Client: The target is a porin family protein from Flavobacterium.

Target sequence: MRKALFLGLFIMFSIATVQAQKFNWGLKAGLNVSSLTGDIENTKSLAGFNAGLFSEIKVLKLLAIQPEVVYSTQGTAFDDFEGHSVESLKLDYINVPVLAKLYIFNLVYLEAGPQMGFLMNAKQGSADVKDTIEDTDLAIAAGLGVSFADKFRANGRVNFGTTDIDKSEDADVKSMTIQIGAAYIF

Starting binder: SEEDEKEMEEILEAFIKEVAEALKLIQSDDPDDIKKAAKLIKSSGKLVKKAEKLHKRAPSLDTPILHFFLMSVHFIAIATYIAKLIEANQ

The two are predicted to dock like this:
């Protein structure tokens, strides 16, 4: 692991700890609607789910930083091709978003940030296709949510993949996932 | 290459310095310091793009994790700047 990565991790940790005013910990779960875009045809949305842990680190009155570790079932479905059914491409990730959250009236928040996805499983039908998919997927997440009943949140988020997840040099294929869910803060 | 590795280290060092200075300036009440902070955040964004271009040219140098880390720090700096502007108007 390079010195530069280690310095970057140290700076990020130092910024969060020096600025932190309150630390919260929670669970989240939600539904996914995902697809793939780019050099890929006949795609349609695939339903999935996500569940995970997060920490909310309030660094200013209006600002929190929220790292998450989330298991997410994503991918794409396909329309039929030449009279034949095409099996969905199912991609399971562990996603690590780092979100900045801006609160409005302590109730509504806007969020955005980068997300790193680590591929855990890739199947098309019964076939294991993990060797044809990149191990990581860098995405940009953006969304909004509301706090309710003190410890609960409802959230909507879109993740825009920026990585060509196909290992082939002949195609440029990127992920897109819409997420709607709820969270509980301990 | 050694040249590409050296270039990446220089980008990261400059990025860290610019963001650290911007975050320091954001805490000031002086409008000139806030303006300087915005310029540093914009400049650091160019460094993130420069690191991305270097990764594409020499993919063994910049892992996806490193790129993710630069984006995370840069986004935190932007959000902090925005939050401070909003607080100043309250």
């Amino acid at each position: 692991m390079r010195k530069a990565l280690f310095l970057g991790l140290f700076i990020m940790f130092s910024i969060a700890t020096v600025q932190a005013q309150k630390f919260n910990w929670g669970l989240k779960a939600g539904l996914n609607v995902s697809s793939l875009t780019g050099d890929i045809e006949n795609t349609k949305s695939l339903a999935g789910f996500n569940a995970g842990l997060f920490s909310e680190i309030k660094v200013l009155k209006l600002l929190a930083i929220q790292p998450e570790v989330v298991y997410s079932t994503q991918g794409t479905a396909f329309d039929d091709f030449e009279g034949h059914s095409v099996e969905s491409l199912k991609l399971d990730y562990i996603n690590v978003p780092v979100l900045a959250k801006l609160y409005i009236f302590n109730l509504v928040y806007l969020e955005a940030g980068p997300q790193m996805g680590f591929l855990m499983n890739a199947k098309q039908g019964s076939a294991d296709v993990k060797d044809t998919i990149e191990d990581t997927d860098l995405a940009i997440a953006a969304g909004l949510g509301v706090s309710f009943a003190d410890k609960f949140r409802a959230n909507g988020r879109v993740n825009f993949g920026t990585t060509d997840i196909d290992k082939s040099e002949d195609a440029d294929v990127k992920s897109m996932t819409i997420q709607i869910g709820a969270a509980y803060i301990f | 290459s050694e040249e590409d590795e050296k270039e990446m280290e220089e980008i990261l060092e400059a990025f860290i310095k610019e963001v650290a200075e911007a975050l320091k300036l954001i805490q000031s009440d002086d409008p000139d310091d806030i303006k300087k902070a915005a310029k540093l955040i914009k400049s650091s964004g160019k460094l993130v793009k420069k690191a991305e271009k270097l990764h594409k040219r020499a993919p063994s140098l910049d892992t996806p994790i490193l790129h993710f880390f630069l984006m995370s720090v840069h986004f935190i700096a932007i959000a902090t700047y925005i939050a401070k502007l909003i607080e100043a108007n309250q």

Consultant: Every structure and every effect on binding discussed here is a computed prediction rather than a measurement.

Client: The first variant is p.Leu66Ile + p.Ala83Phe. In the binder's third helix, Leu66 touches target Leu5 and Ala83 touches target Leu63. What happens?

Consultant: It is predicted to bind much more weakly, so the starting binder remains the working design. No reliable placement on the target emerges. Phenylalanine may be too bulky for alanine's spot, or beta-branched isoleucine may suit the helix poorly.

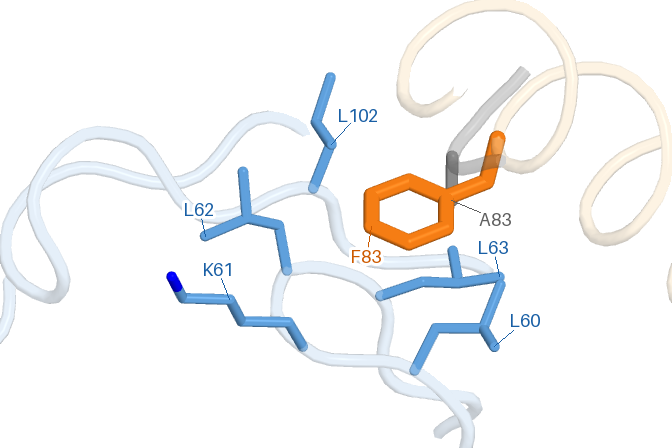
Binder p.Ala83Phe near target Leu62, Leu63 and Leu102, with the old side chain gray, the new one orange and target residues blue. Throughout, dashed lines are the polar contacts of just the one model drawn; only those that persist from model to model count as bonds in the text.

Client: What about p.Met8Gln + p.Ala79Gly? Met8, in the binder's first helix, has no steady partner, while Ala79, in the third, grazes target Leu63, Ala100 and Leu102.

Consultant: Computed binding goes up sharply, and this becomes the working design. Binder Gln8 and Glu9 now meet target Met1, and binder His55 reaches target Leu138, though the contact with target Ile11 goes. Gly79 still brushes target Leu63 and Leu102. The binder may be settling differently, but neither substitution can take the credit alone.

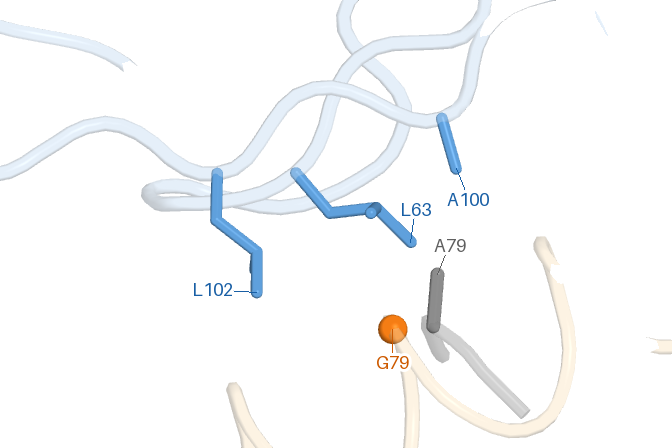
Binder p.Ala79Gly beside target Leu63, Ala100 and Leu102.

Client: Then p.Gln8Tyr + p.Glu9Val, replacing both of those residues against target Met1?

Consultant: The modelled interaction gets weaker. Neither new side chain holds a target contact, and binder Asp62 also leaves target Met1. Flexible polar side chains may accommodate the target's chain end better than a ring and a short branch.

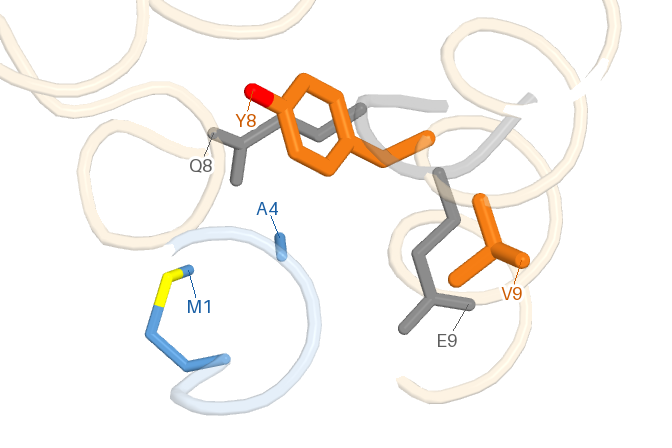
Binder p.Gln8Tyr + p.Glu9Val with target Met1 and Ala4.

Client: How does p.Glu9Gln + p.Ile65Ser fare? Binder Glu9 touches target Met1, and binder Ile65, in the third helix, rests on target Leu5 and Phe6.

Consultant: It is predicted to be very harmful, leaving no trustworthy bound arrangement. Small, polar serine probably covers those greasy residues poorly, although removing the charge at position 9 could also matter.

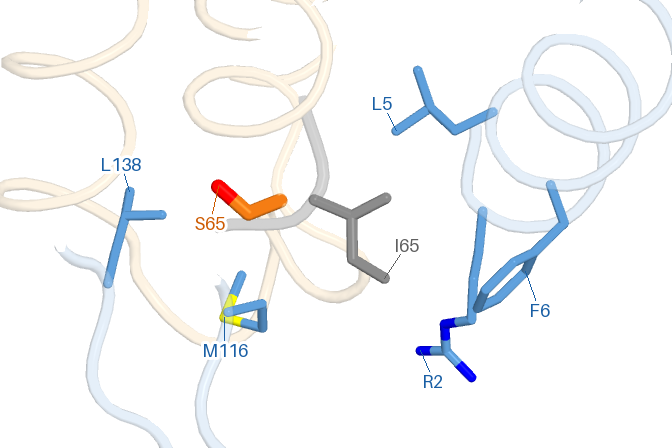
Binder p.Ile65Ser, overlaid on the earlier design's pose, near target Leu5 and Phe6.

Client: And p.Phe69Pro + p.Ile76Phe? Along the third helix, Phe69 contacts target Leu9 and Ile76 contacts the target's own Ile65.

Consultant: Computed binding falls steeply, and the new contacts cannot be read with confidence. Proline lacks the backbone hydrogen a helix needs, so it likely distorts this one. The larger ring at 76 may add crowding.

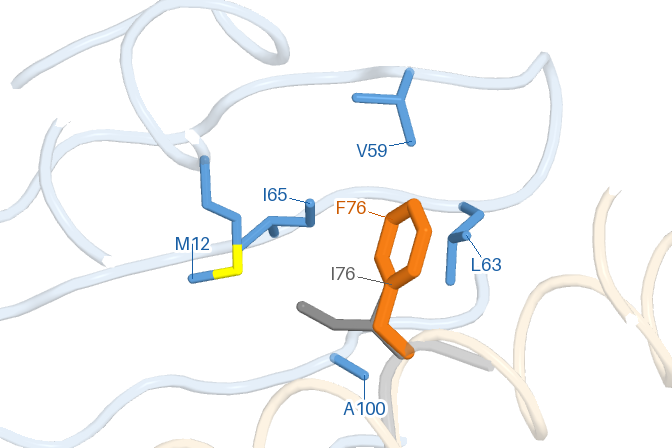
Binder p.Ile76Phe, overlaid on the earlier design's pose, near target Met12, Leu63 and Ile65.

Client: Next is p.Phe68Val + p.Ser72Phe. Binder Phe68 spans target Val98, Pro114, Gln115, Met116 and Leu138. Ser72, a helical turn away, shares the first two.

Consultant: This is predicted to weaken binding greatly, with no dependable pose. Valine probably cannot cover the strand surface the ring covers, while phenylalanine at 72 may hold the helix away from it.

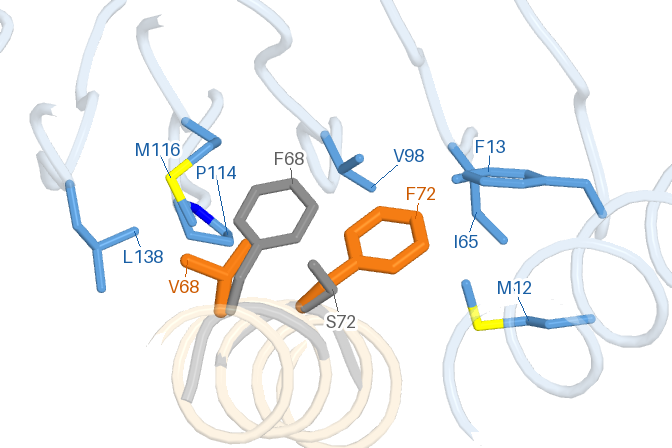
Binder p.Phe68Val + p.Ser72Phe, overlaid on the earlier design's pose, with target Val98, Pro114 and Met116.

Client: What of p.Leu61Gln + p.His67Tyr? Early in the third helix, Leu61 lies against target Arg2 and His67 against target Leu138.

Consultant: The variant is predicted to bind more weakly. Tyr67 keeps target Leu138, though binder His55 loses it, and Gln61 only skims target Arg2. Leucine may suit the hydrocarbon stem of arginine better, but tyrosine could share the blame.

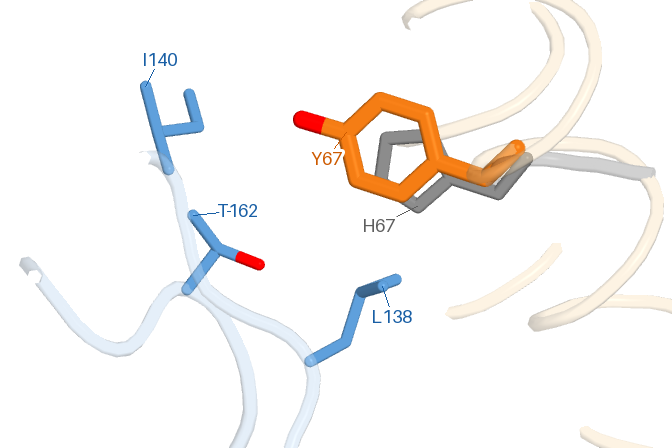
Binder p.His67Tyr near target Leu138, Ile140 and Thr162.

Client: Take p.Ser72Val + p.Ile82Phe. Binder Ser72 sits on target Val98 and Pro114, and Ile82, farther along the helix, on target Leu102.

Consultant: The modelled interaction gets far weaker, and the binder's position becomes uncertain. Both substitutions add bulk facing the target's strands, so a lack of room at either site is plausible.

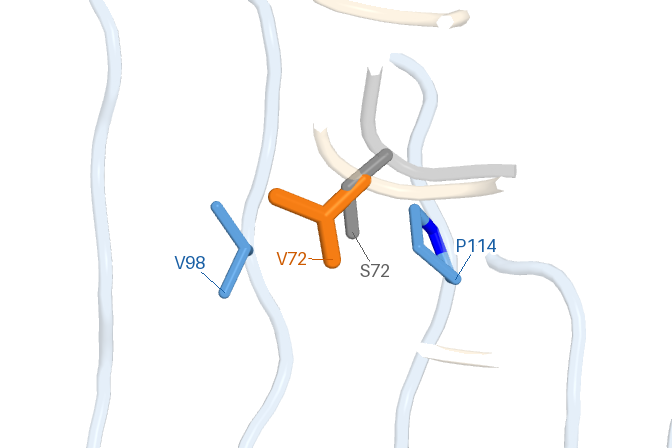
Binder p.Ser72Val beside target Val98 and Pro114.

Client: How about p.Leu66Phe + p.Phe68Glu? Binder Leu66 touches target Leu5, and Phe68 covers the patch around target Pro114 and Met116.

Consultant: The pair is predicted to be severely harmful, and no convincing complex forms. Burying glutamate's charge on a mostly nonpolar patch is likely costly. The ring at 66 cannot be judged separately.

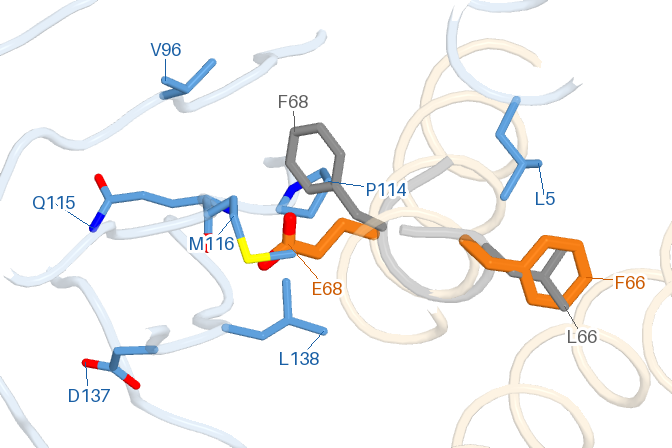
Binder p.Leu66Phe + p.Phe68Glu, overlaid on the earlier design's pose, with target Leu5, Pro114 and Met116.

Client: And p.Pro64Leu + p.Ile65Leu? Binder Pro64 just grazes target Met116, while its neighbor Ile65 rests on target Leu5 and Phe6.

Consultant: This variant is predicted to bind more tightly and becomes the working design. Leu64 reaches target Met116, Thr136 and Leu138, Leu65 keeps target Phe6, and binder Val73 picks up target Met12. Binder His55 and Asp62 let go of target Leu138 and Met1, respectively. Leucine at 64 plausibly fills space that proline leaves empty, though the change at 65 may contribute.

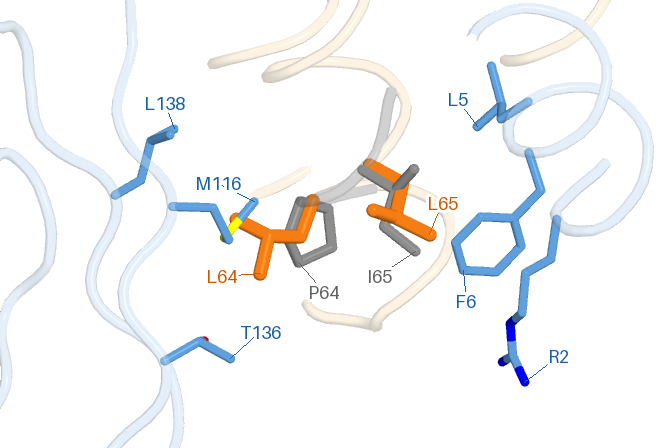
Binder p.Pro64Leu + p.Ile65Leu with target Phe6, Met116, Thr136 and Leu138.

Client: What does p.Leu66Glu + p.Glu87Lys do? Binder Leu66 still meets target Leu5, and Glu87, near the helix's far end, brushes target Lys61.

Consultant: Computed binding goes down a long way. Neither new residue has a steady partner, and the binder's first helix loses its contacts with target Met1 and Leu5 while gaining Ile11. Glutamate is probably a poor neighbor for target Leu5, and the new lysine may repel target Lys61.

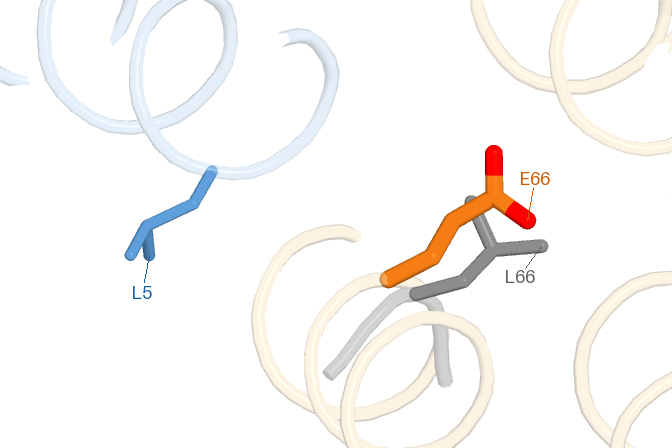
Binder p.Leu66Glu near target Leu5.

Client: Consider p.Leu23Phe + p.Thr80Ala. Leu23, in the first helix, has no consistent target contact, and Thr80, in the third, lightly touches target Leu60 and Leu63.

Consultant: It is predicted to be harmless but offers no gain, so the working design stays. Phe23 finds no partner, Ala80 skims the same leucines, and binder Lys84 loses target Leu60. Neither replaced side chain seems to carry much of the interface.

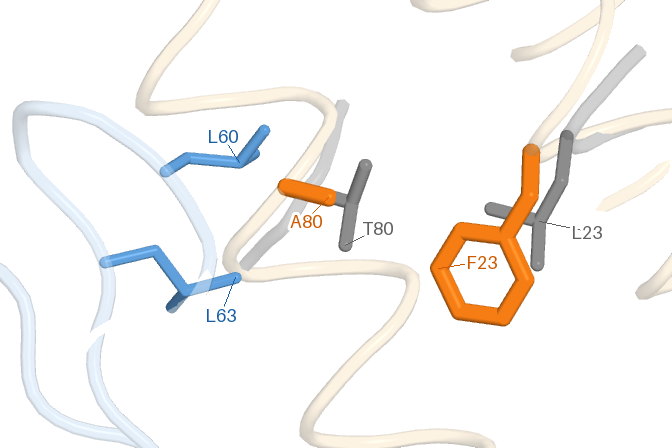
Binder p.Leu23Phe + p.Thr80Ala with target Leu60 and Leu63.

Client: And p.Gln8Glu + p.Thr80Ile? Binder Gln8 contacts target Met1, and Thr80 has that light touch on the two target leucines.

Consultant: Computed binding is essentially unchanged, and neither substitution is kept. Ile80 settles against target Leu60 and Leu63, but Glu8 leaves target Met1, and binder Leu61 and Phe69 lose target Arg2 and Leu5, respectively. Gains and losses may cancel, or each may matter little.

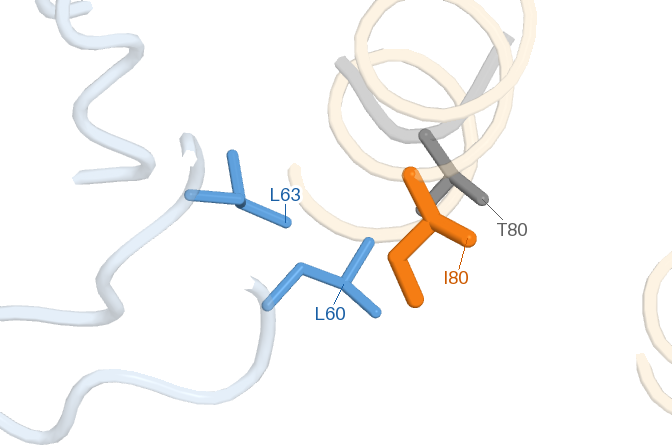
Binder p.Thr80Ile beside target Leu60 and Leu63.

Client: What about p.Met71Gln + p.Glu87Asp? Binder Met71, midway along the third helix, lies on target Pro114 and Ile140, and Glu87 brushes target Lys61.

Consultant: Together they are predicted to weaken binding. Gln71 keeps both partners and Asp87 grazes target Lys61 and Leu62, so the contacts explain little. A polar amide may simply suit that nonpolar spot less well than methionine.

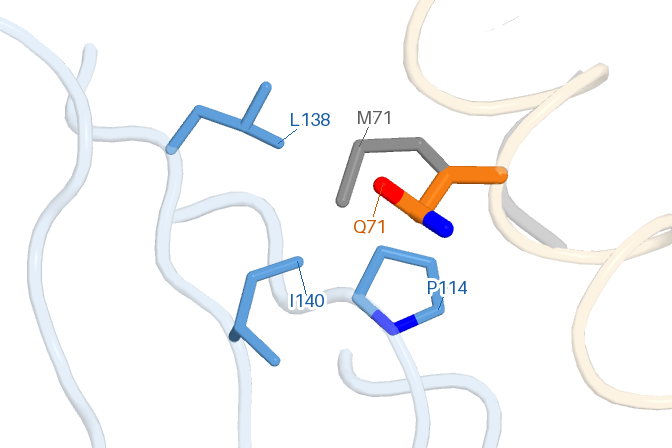
Binder p.Met71Gln near target Pro114, Leu138 and Ile140.

Client: Then p.Asp62Tyr + p.Ile82Leu? Binder Asp62, early in the third helix, forms a salt bridge with target Arg2, and Ile82 touches target Leu102.

Consultant: The modelled interaction gets weaker. Leu82 retains its partner, but Tyr62 has none, and binder Leu61, Leu66 and Phe69 lose contacts with target Arg2 or Leu5. New contacts with target Met1 and Leu102 appear elsewhere. Losing the charge pair may loosen the hold on the target's helix.

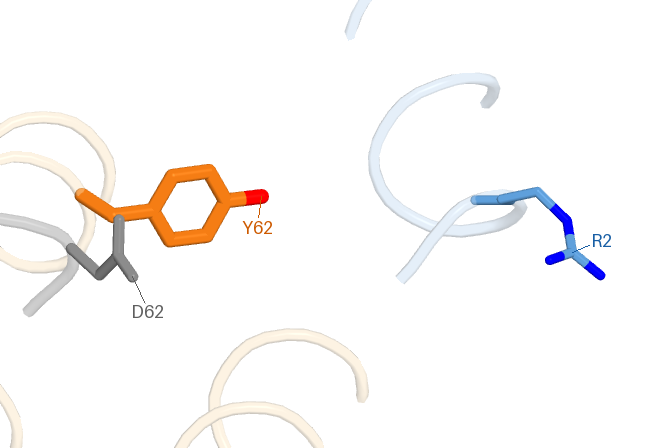
Binder p.Asp62Tyr near target Arg2.

Client: How does p.Asp62Thr + p.Leu66Met compare? It changes that salt bridge partner of target Arg2 and the leucine against target Leu5.

Consultant: It is predicted to bind more weakly than the working design. Thr62 touches target Met1 instead, Met66 makes no lasting contact, and binder Leu64 and Phe68 both lose target Leu138. Neutral threonine cannot replace the charge pair, and flexible methionine may sit less firmly than leucine.

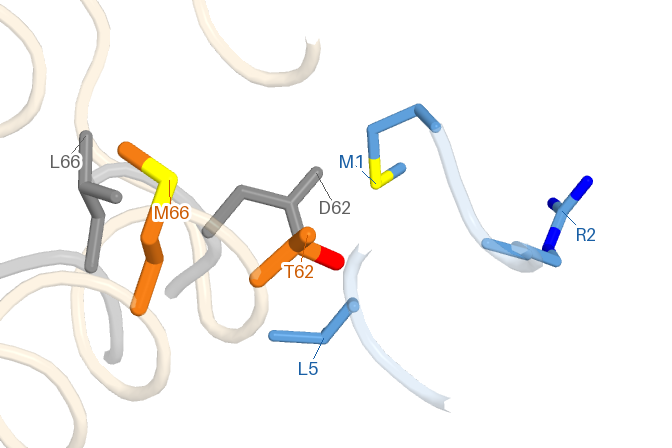
Binder p.Asp62Thr + p.Leu66Met with target Met1, Arg2 and Leu5.

Client: And p.Leu61Tyr + p.Met71Phe? Binder Leu61 leans on target Arg2, and Met71 on target Pro114 and Ile140.

Consultant: Computed binding drops heavily, with no credible pose to inspect. Rigid rings may fail to fit where the more adaptable side chains do, though either position could be responsible.

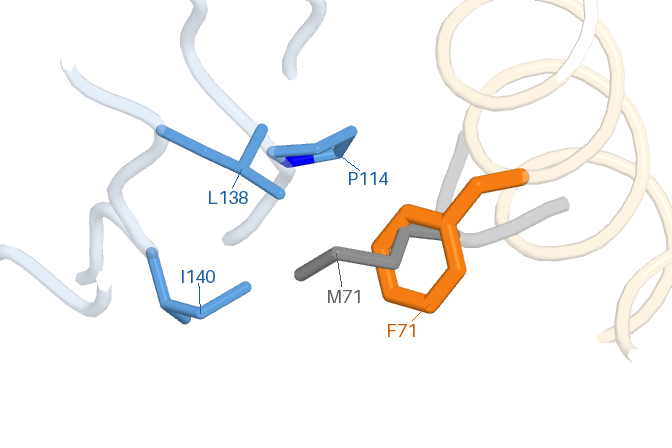
Binder p.Met71Phe near target Pro114, Leu138 and Ile140.

Client: What happens with p.Asp62Glu + p.Ser72Ile? Binder Asp62 pairs with target Arg2, and Ser72 sits on target Val98 and Pro114.

Consultant: It is predicted to be very harmful. Glu62 still touches target Arg2, but without the salt bridge, and Ile72 keeps serine's partners. Binder Gln8, Leu61 and Leu64 lose target Met1, Arg2 and Leu138, respectively. The longer acid may misplace its charge, and extra bulk at 72 may shift the helix.

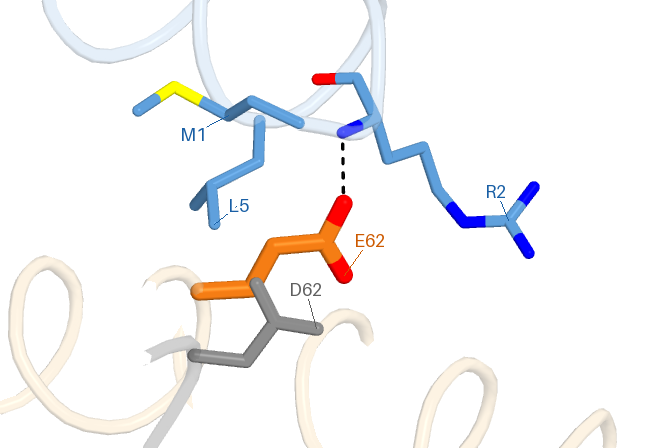
Binder p.Asp62Glu with target Met1, Arg2 and Leu5.

Client: Which design comes out best overall?

Consultant: The one carrying p.Met8Gln + p.Pro64Leu + p.Ile65Leu + p.Ala79Gly. It is predicted to bind much more tightly than the starting binder, and its interface is modelled with confidence.

Final sequence: SEEDEKEQEEILEAFIKEVAEALKLIQSDDPDDIKKAAKLIKSSGKLVKKAEKLHKRAPSLDTLLLHFFLMSVHFIAIGTYIAKLIEANQ

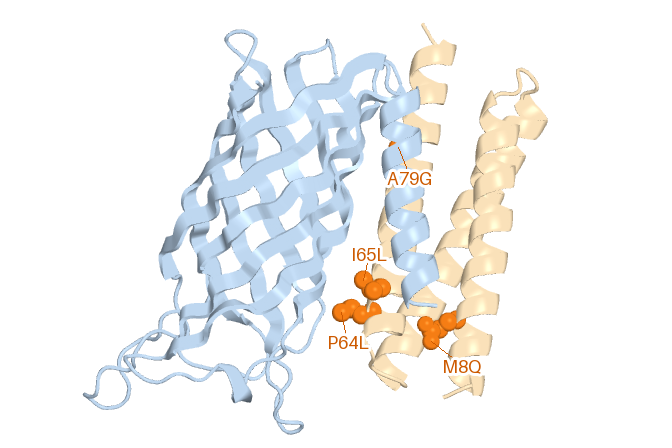
The whole final complex, with the target pale blue, the binder pale orange and side chains that differ from the start as orange spheres.

Client: So what does this target want from a binder?

Consultant: The predictions favor a largely nonpolar helix that meets both the target's strands and its N-terminal helix. On the strands, binder Leu64, Phe68, Met71 and Phe75 cover the area around target Pro114, Met116, Leu138 and Ile140, with small Ser72 among them. Binder Ile76, Ile82 and Ile86 extend that surface to target Ile65, Leu102 and Leu62, with tiny Gly79 nearby.

Against the target's helix, the favored set is hydrophobic Leu65, Leu66, Phe69 and Val73, plus Leu61 and a salt-bridging Asp62 at target Arg2. The binder's polar Gln8 and Glu9 meet target Met1, while binder positions 23 and 80 appear tolerant.

The predictions disfavor added bulk at binder position 72, charge at 66 or 68, polar replacements at 65 or 71, proline in the middle of the helix, and replacing Asp62. Every variant placing a new aromatic ring at a contact position also lowers computed binding. Because the substitutions all come in pairs, these preferences are inferences, best supported where several variants agree, as at 62, 66 and 72.